Scientist: The target is a bacterial DUF2000 family protein: MKCVILINEELPLGLIANTSAVLAMSIGKKYDHLIGCDVEDQDGVIHPGITQIPIPLLKGNDELLKTIRTRILNKEVNDVYMIDFCNMAQKSKNYDQYMIRMKATPTEKLSYLGIGLCGPEKAVNKLTGSLPLLR

The starting minibinder is: SEEKIFEQFLVIFAKWENGTFSAQQSIDEMREAYLKVTGKEVTRKEVIEIAKDLLRKYLPNQPEAEFDQFFKEAEQ

Predicted structure:
């Protein structure tokens, strides 16, 4: 199992952080077994479990994110979960607004702030193996 | 209600954002939607002022430059 998040590298820091958090929440819901057990520190304080695997952030841009999304939808790889965060989601105050705007927008007119990918390591590497980490 | 008017305006504004409507077409559609929801006819100038108030109120995450572009085009 490998999980990565691809982010439009031109986003301001706050949008990078929020986009990553939103995508990670959906990954965690889909693969709740990635969350480890609660841990006890030396003083006996219990800390809730966190992800057991790294979720690296990779550099992307809108065109690259669209291309990878299309390759997954066209079944060029198997068993890869994909979650996206698009411009209409970012601009919406709440989920009702997001649904309304998406209904009015053809897929080809969307732009993506980020996508999350989870699946077999070989499949994820085939899509993302050449991409650098977001610095 | 104000929220129902906004929801109709949001559909139309999204179509401007994605290039389906010009700003002029969007204003014409907003006039029609306002009439349908309220039963009141409004002028283009009146619906532009209503849209300025509603879109800015309900879309706090929308960049102001995008509102400026829309309304500049709408007022030509």
């Amino acid at each position: 199992m490998k999980c990565v998040i691809l982010i439009n590298e031109e986003l301001p820091l706050g949008l990078i952080a929020n986009t990553s958090a939103v995508l990670a929440m959906s990954i965690g819901k889909k693969y709740d077994h990635l969350i480890g057990c609660d841990v006890e520190d030396q003083d006996g304080v219990i800390h809730p479990g966190i992800t057991q695997i790294p979720i690296p952030l990779l550099k992307g841009n809108d065109e690259l994110l669209k291309t990878i999304r299309t390759r997954i939808l066209n079944k060029e790889v198997n068993d890869v979960y994909m979650i996206d965060f698009c411009n209409m989601a970012q601009k919406s105050k709440n989920y009702d607004q997001y649904m309304i705007r998406m209904k009015a927008t053809p897929t080809e007119k969307l732009s993506y702030l980020g996508i999350g990918l989870c699946g077999p390591e070989k499949a994820v590497n085939k899509l993302t193996g050449s991409l650098p980490l977001l610095r | 209600s104000e929220e129902k008017i906004f929801e109709q305006f949001l559909v139309i504004f999204a179509k401007w954002e994605n290039g389906t409507f010009s700003a002029q077409q969007s204003i014409d559609e907003m006039r029609e939607a306002y009439l349908k929801v309220t039963g009141k006819e409004v002028t283009r100038k009146e619906v532009i002022e209503i849209a300025k108030d509603l879109l800015r109120k309900y879309l706090p995450n929308q960049p102001e430059a995008e509102f400026d572009q829309f309304f500049k085009e709408a007022e030509q």

All structures and outcomes here are computed predictions, not measurements.

How would L10Y+V11I+P60H in the binder change its interaction with the target?

Colleague: It is predicted to weaken it greatly. In the binder's first helix, Leu10 rests against the target's Gln97, Ile100 and Arg101, with Val11 at the fringe, while loop residue Pro60 meets target Lys93. The variant has no reliable placement. Tyrosine may be too bulky, but the three effects can't be separated.

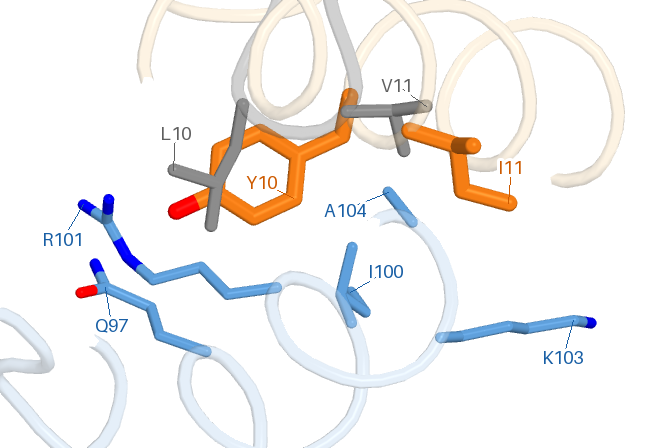
L10Y+V11I near target Gln97, Ile100, Arg101 and Ala104, with old side chains gray, new ones orange and target residues blue. These views use one predicted model apiece and draw its polar contacts as dashes; the text goes by what most predictions agree on, which may be fewer bonds.

Scientist: Is E7L+L10Q+L59N neutral as far as binding goes?

Colleague: No, it's predicted to be very detrimental. Binder Glu7 and Leu10 both cover target Ile100, while Leu59, in the loop, only grazes the target. No convincing complex emerges afterward, perhaps partly because polar glutamine suits that isoleucine less well than leucine does.

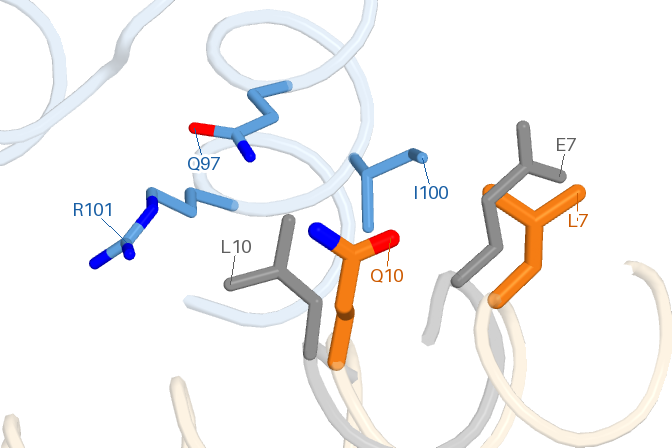
E7L+L10Q beside target Gln97, Ile100 and Arg101.

Scientist: Should I prioritize N61E+Q62N when choosing which binders to make?

Colleague: No, deprioritize it; predicted binding falls sharply. In the binder's loop, Asn61 lies against target Lys91, and Gln62 hydrogen-bonds to target Arg101. A shorter asparagine might not reach that arginine, though the variant's position is too uncertain to tell.

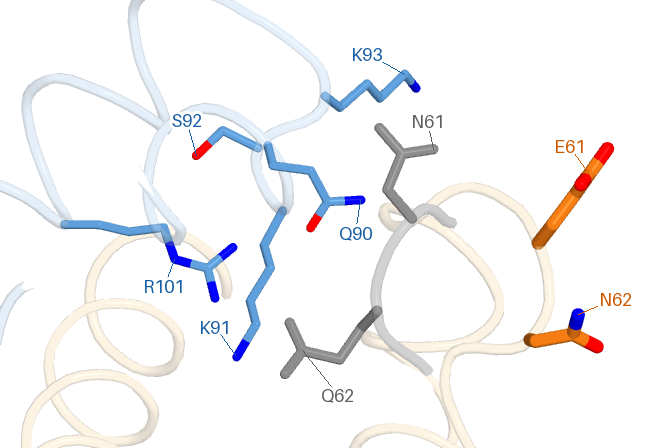
N61E+Q62N overlaid on the earlier pose, near target Lys91, Ser92 and Arg101.

Scientist: Would the F67L variant be preferred over the running best for engaging the target?

Colleague: Yes, it's predicted to bind far better, and it becomes the running best. Neither side chain at this position in the binder's fourth helix keeps contact with the target. Elsewhere, binder Asn61 gains a hydrogen bond to the backbone of target Ser92, and binder Pro63 settles against target Lys91. The smaller leucine may act indirectly, letting the loop seat differently.

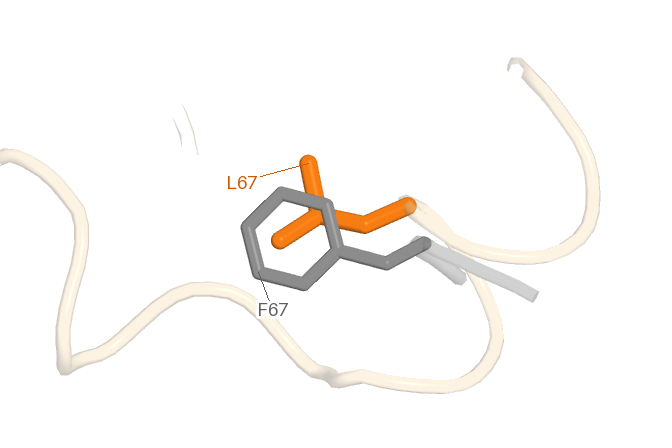
F67L, with no target residue close enough to draw.

Scientist: With Leu67 in place, would E3K tighten or loosen the grip?

Colleague: Neither, by the predictions, so it isn't kept. Binder position 3, early in the first helix, has no lasting target contact with either charge, which probably explains the indifference.

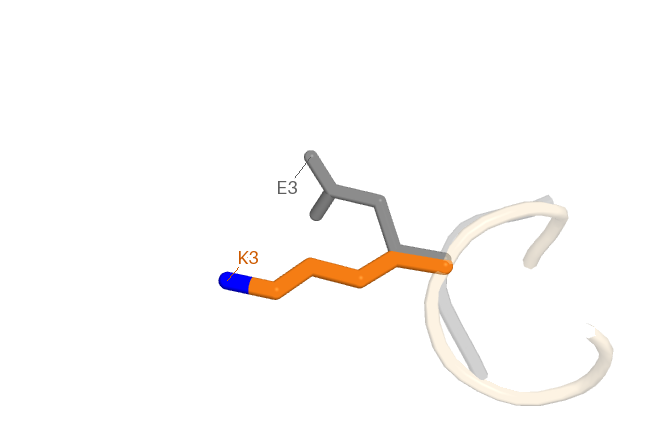
E3K, with no target residue within drawing range.

Scientist: Were the binder to carry V11I+N18S+Q62V, how would it fare relative to the running best?

Colleague: Far worse, in the modelling. Binder Ile11 and Glu17 gain contact with target Ile100 and Met88, respectively. But replacing binder Asn18 with serine loses a hydrogen bond to the target's Ala104 backbone and contact with its Pro106. Binder Val62 can't keep the hydrogen bond to target Arg101, and binder Pro63 leaves target Lys91. The added packing apparently doesn't repay those losses.

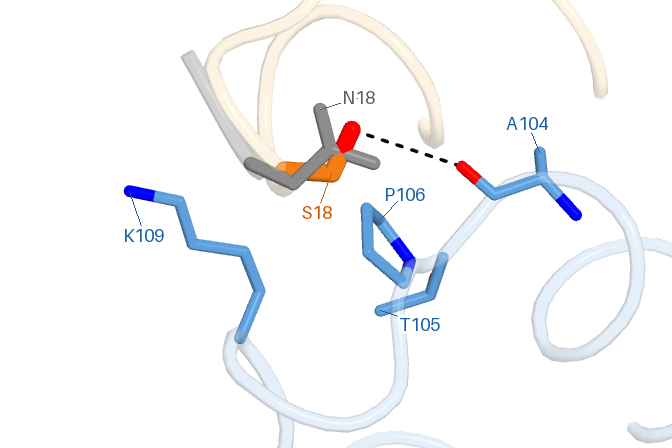
N18S beside target Ala104, Thr105, Pro106 and Lys109.

Scientist: How would N18L+Q62M change the interaction?

Colleague: It would be expected to weaken it severely. The binder's amides that hydrogen-bond to target Ala104 and Arg101 both become nonpolar, and no dependable binding mode remains. Roughly matching their size seems insufficient without their polar groups.

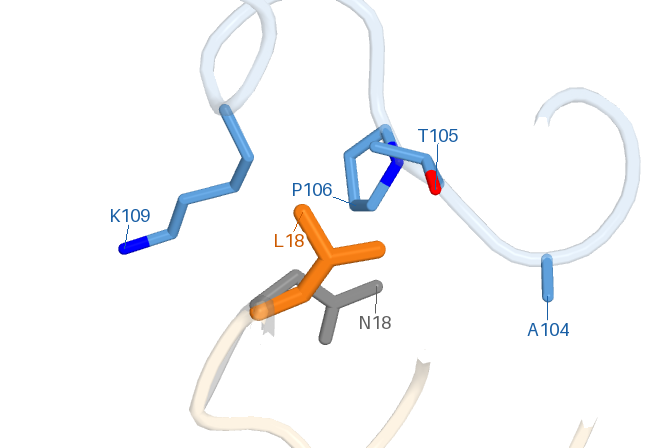
N18L overlaid on the earlier pose, near target Ala104, Pro106 and Lys109.

Scientist: Is A14R+Y58F a neutral change?

Colleague: No, it's computed to be strongly detrimental. Binder Ala14 sits just beside target Arg101, and binder Tyr58, in the third helix, makes a backbone hydrogen bond to target Gln97. The new contacts are unresolved, but arginine could crowd and repel Arg101. Losing the tyrosine hydroxyl may also matter.

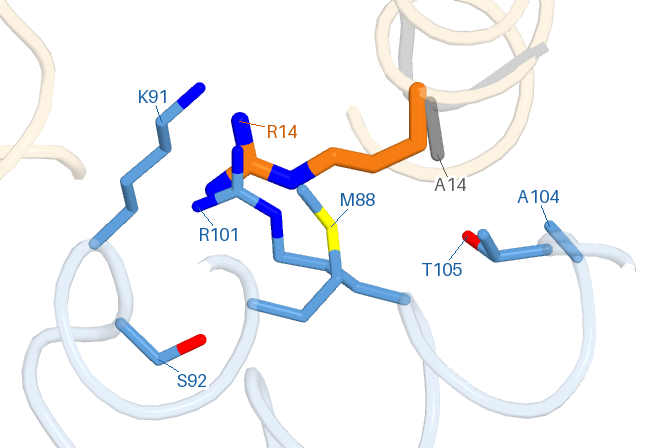
A14R overlaid on the earlier pose, near target Met88, Lys91 and Arg101.

Scientist: Should I prioritize P60E?

Colleague: No; predicted binding falls. Binder Glu60 keeps proline's contact with target Lys93 and adds a salt bridge to it, but binder Pro63 loses its contact with target Lys91. Proline restricts the backbone, and that hold on the loop's shape may be worth more than a charge pair.

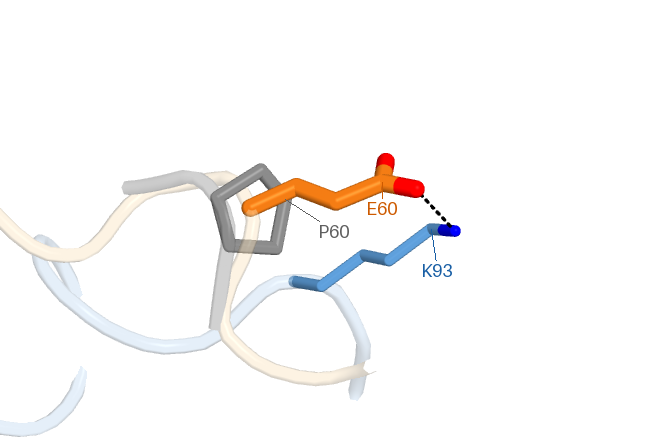
P60E beside target Lys93.

Scientist: Would E17L+N18V+Q62F be preferred over the running best?

Colleague: No, the running best is predicted to bind far better. Binder Glu17, in the first helix, forms salt bridges with target Lys91 and Arg101. This variant removes that charge and both hydrogen-bonding amides, and it can't be placed with confidence. Hydrophobic replacements plausibly leave the target's polar groups without partners.

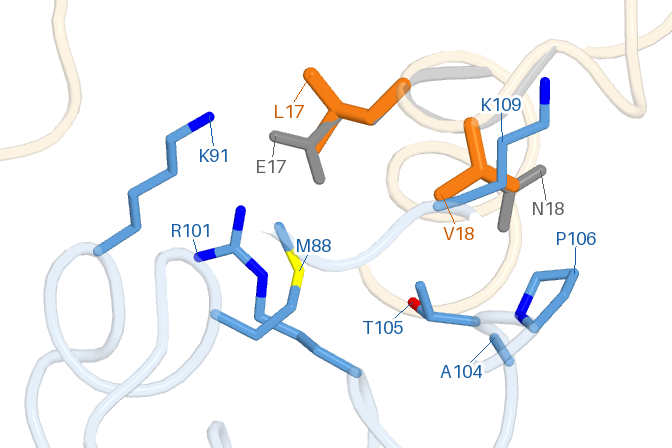
E17L+N18V overlaid on the earlier pose, near target Lys91, Arg101, Ala104 and Lys109.

Scientist: Would K15V tighten or loosen the grip?

Colleague: Loosen it greatly, the prediction says. Binder Lys15 leans on target Ala104, whereas valine yields no trustworthy arrangement. Being short and branched near the backbone, valine may miss that contact or unsettle the first helix.

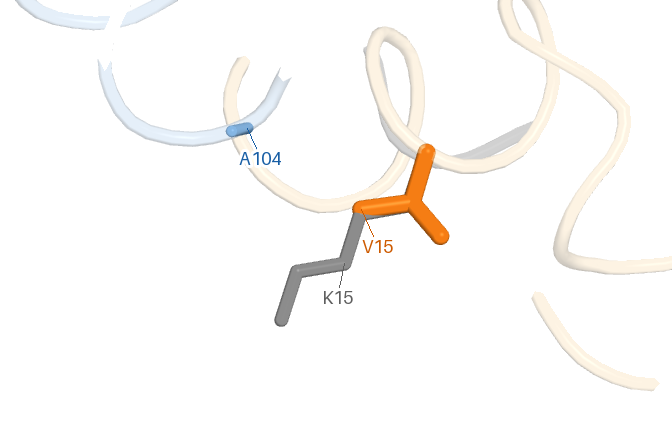
K15V beside target Ala104.

Scientist: Were the binder to carry K15I+Y58F+E66D, how would it fare?

Colleague: Far worse than the running best, as modelled. Besides changing the residues facing target Ala104 and Gln97, it shortens binder Glu66, which reaches from the fourth helix to form a salt bridge with target Lys91. Lost reach could contribute, but with three substitutions and an uncertain complex, the cause stays open.

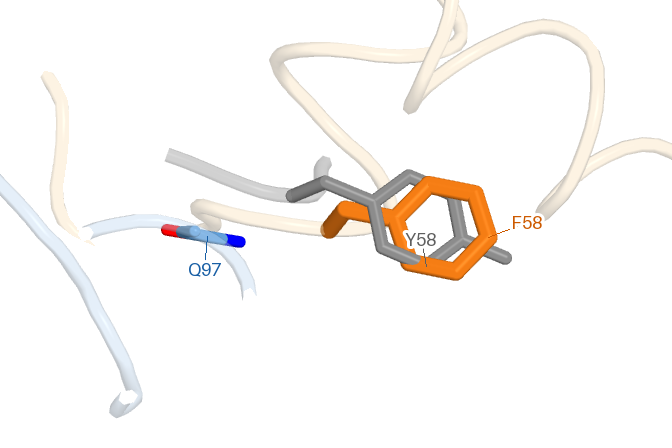
Y58F overlaid on the earlier pose, beside target Gln97.

Scientist: How would A14V change the interaction?

Colleague: It likely wouldn't change predicted binding, so alanine stays. Binder Val14 presses against target Arg101 and Ala104, which alanine only brushes. Meanwhile, binder Asn18 and Pro63 lose contact with target Pro106 and Lys91, respectively. A little extra bulk seems to fit, with gains and losses perhaps cancelling.

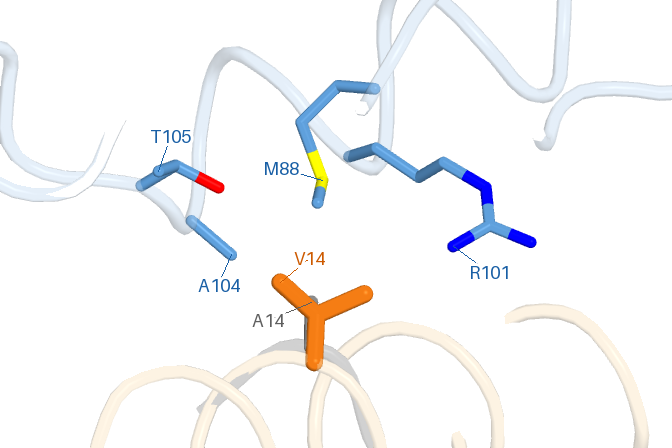
A14V among target Met88, Arg101, Ala104 and Thr105.

Scientist: Is L10F neutral for binding?

Colleague: No, it's predicted to be highly detrimental. Binder Leu10 fits against target Gln97, Ile100 and Arg101, but phenylalanine leaves no clear binding mode. Since both are hydrophobic, shape probably matters here. The earlier variants containing tyrosine or glutamine are also consistent with a preference for leucine.

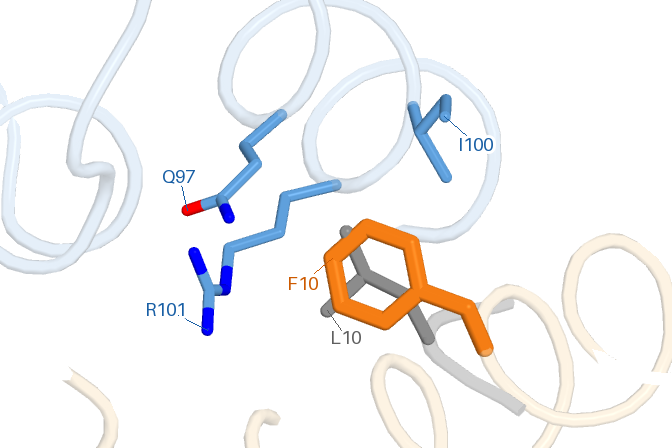
L10F against target Gln97, Ile100 and Arg101.

Scientist: Should E17Y be a priority to make?

Colleague: No; expected binding drops steeply. Tyrosine can't reproduce the salt bridges from binder Glu17 to target Lys91 and Arg101, and the variant finds no reliable seat. Those two positive groups appear to need an acidic partner.

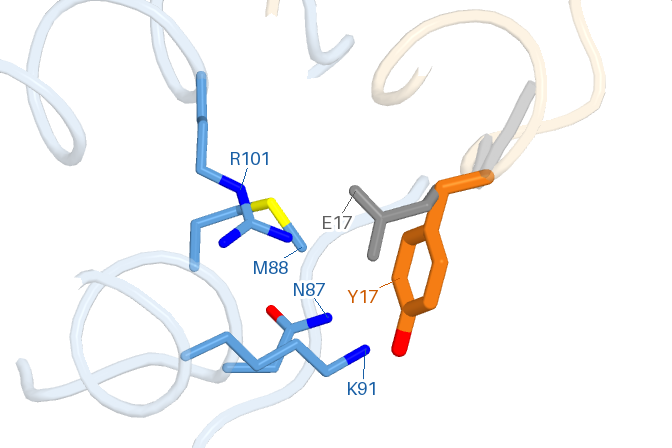
E17Y overlaid on the earlier pose, near target Met88, Lys91 and Arg101.

Scientist: Would F6H+P60Q be preferred for engaging the target?

Colleague: No, the running best has much stronger predicted binding. Binder Phe6, in the first helix, lies against target Gln97, as binder Pro60 does against target Lys93. With both replaced, the docking is uncertain. Poorer packing by the more polar histidine, a floppier loop, or both could be responsible.

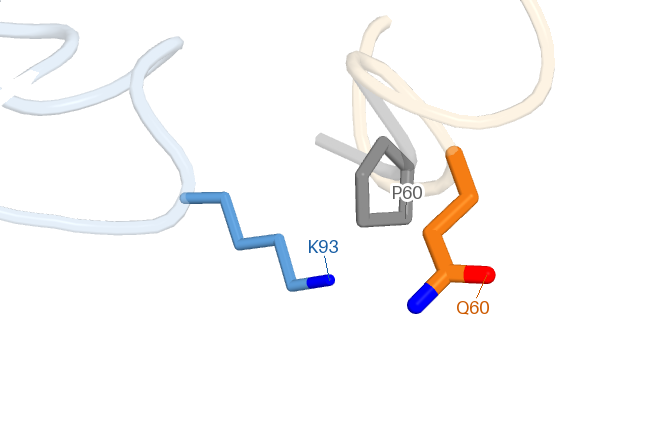
P60Q overlaid on the earlier pose, beside target Lys93.

Scientist: Would Y58D+D68N tighten or loosen the grip?

Colleague: Tighten it, according to the prediction, and both join F67L in the running best. Binder Asp58 keeps the backbone hydrogen bond to target Gln97 and adds a salt bridge to target Lys93. Unlike P60E, this engages the lysine while preserving the proline. That is a plausible reason, but D68N in the fourth helix may contribute, even though neither residue there steadily touches the target.

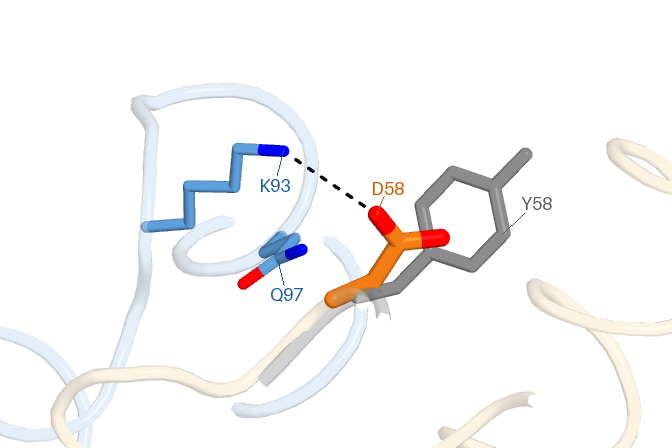
Y58D beside target Lys93 and Gln97.

Scientist: Were that binder to carry E17T, how would it fare?

Colleague: It's expected to fare far worse. Short, uncharged threonine can't replace binder Glu17's salt bridges to target Lys91 and Arg101, and no well-defined complex results. With both large and small neutral residues doing poorly, lost charge is the likely common cause.

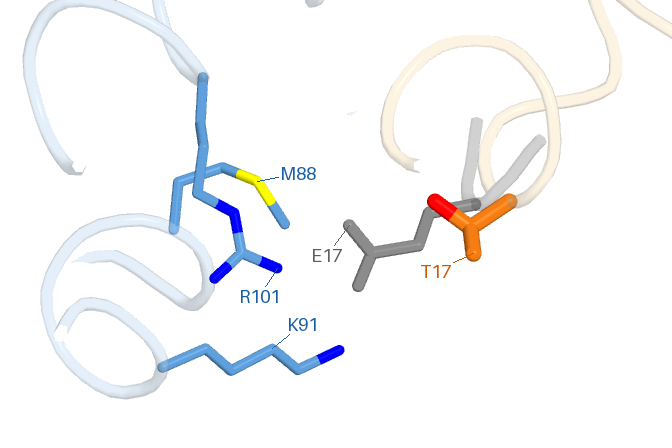
E17T overlaid on the earlier pose, near target Met88, Lys91 and Arg101.

Scientist: How would V11A+E17D+T20S change the interaction?

Colleague: It is predicted to strengthen it, so all three are kept. Binder Asp17, though shorter, retains the salt bridges to target Lys91 and Arg101. Binder Ala11 skims target Ile100 and Ala104 as valine does, and loop residue Ser20 comes into light contact with target Pro106 and Lys109. Binder Asn18 also gains packing and a hydrogen bond with target Thr105. Smaller side chains may let this end of the helix settle closer, but no single substitution can take the credit.

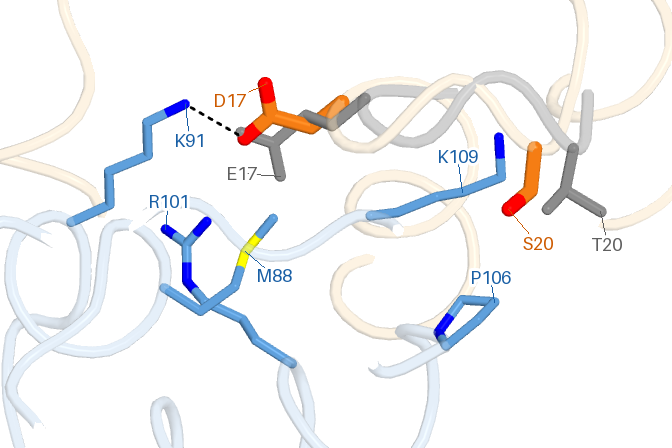
E17D+T20S near target Lys91, Arg101, Pro106 and Lys109.

Scientist: Which design is best overall?

Colleague: The one carrying V11A+E17D+T20S+Y58D+F67L+D68N. It is predicted to bind far better than the starting design, with a confidently modelled interface: SEEKIFEQFLAIFAKWDNGSFSAQQSIDEMREAYLKVTGKEVTRKEVIEIAKDLLRKDLPNQPEAELNQFFKEAEQ

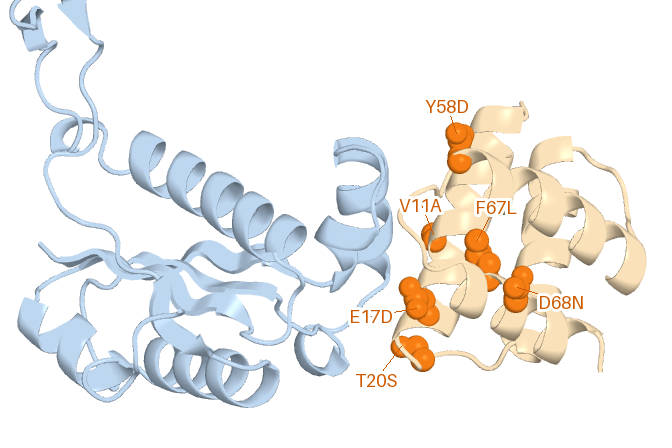
The final complex, with the target pale blue, the binder pale orange and side chains that differ from the start as orange spheres.

Scientist: What does this target want from a binder?

Colleague: The predictions favor acidic side chains facing its positive patch. The clearest case is binder position 17, where aspartate or glutamate pairs with target Lys91 and Arg101. Binder Glu66 also meets that lysine, and binder Asp58 meets target Lys93.

Along the binder's first helix, they favor Leu10 against target Gln97, Ile100 and Arg101, flanked by binder Phe6 and Glu7, with alanine or valine at position 14 and Lys15 against target Ala104. They also favor keeping the binder's amides: Asn18 for target Ala104 and Thr105, Asn61 for target Ser92, and Gln62 for target Arg101, although that evidence comes from combined substitutions. Binder Pro60 and Leu67 are preferred too, possibly because they shape the loop.

The things to avoid, by these predictions, are an aromatic ring at binder position 10, valine at 15, an uncharged residue at 17, and giving up the loop's proline or existing hydrogen bonds for an extra contact.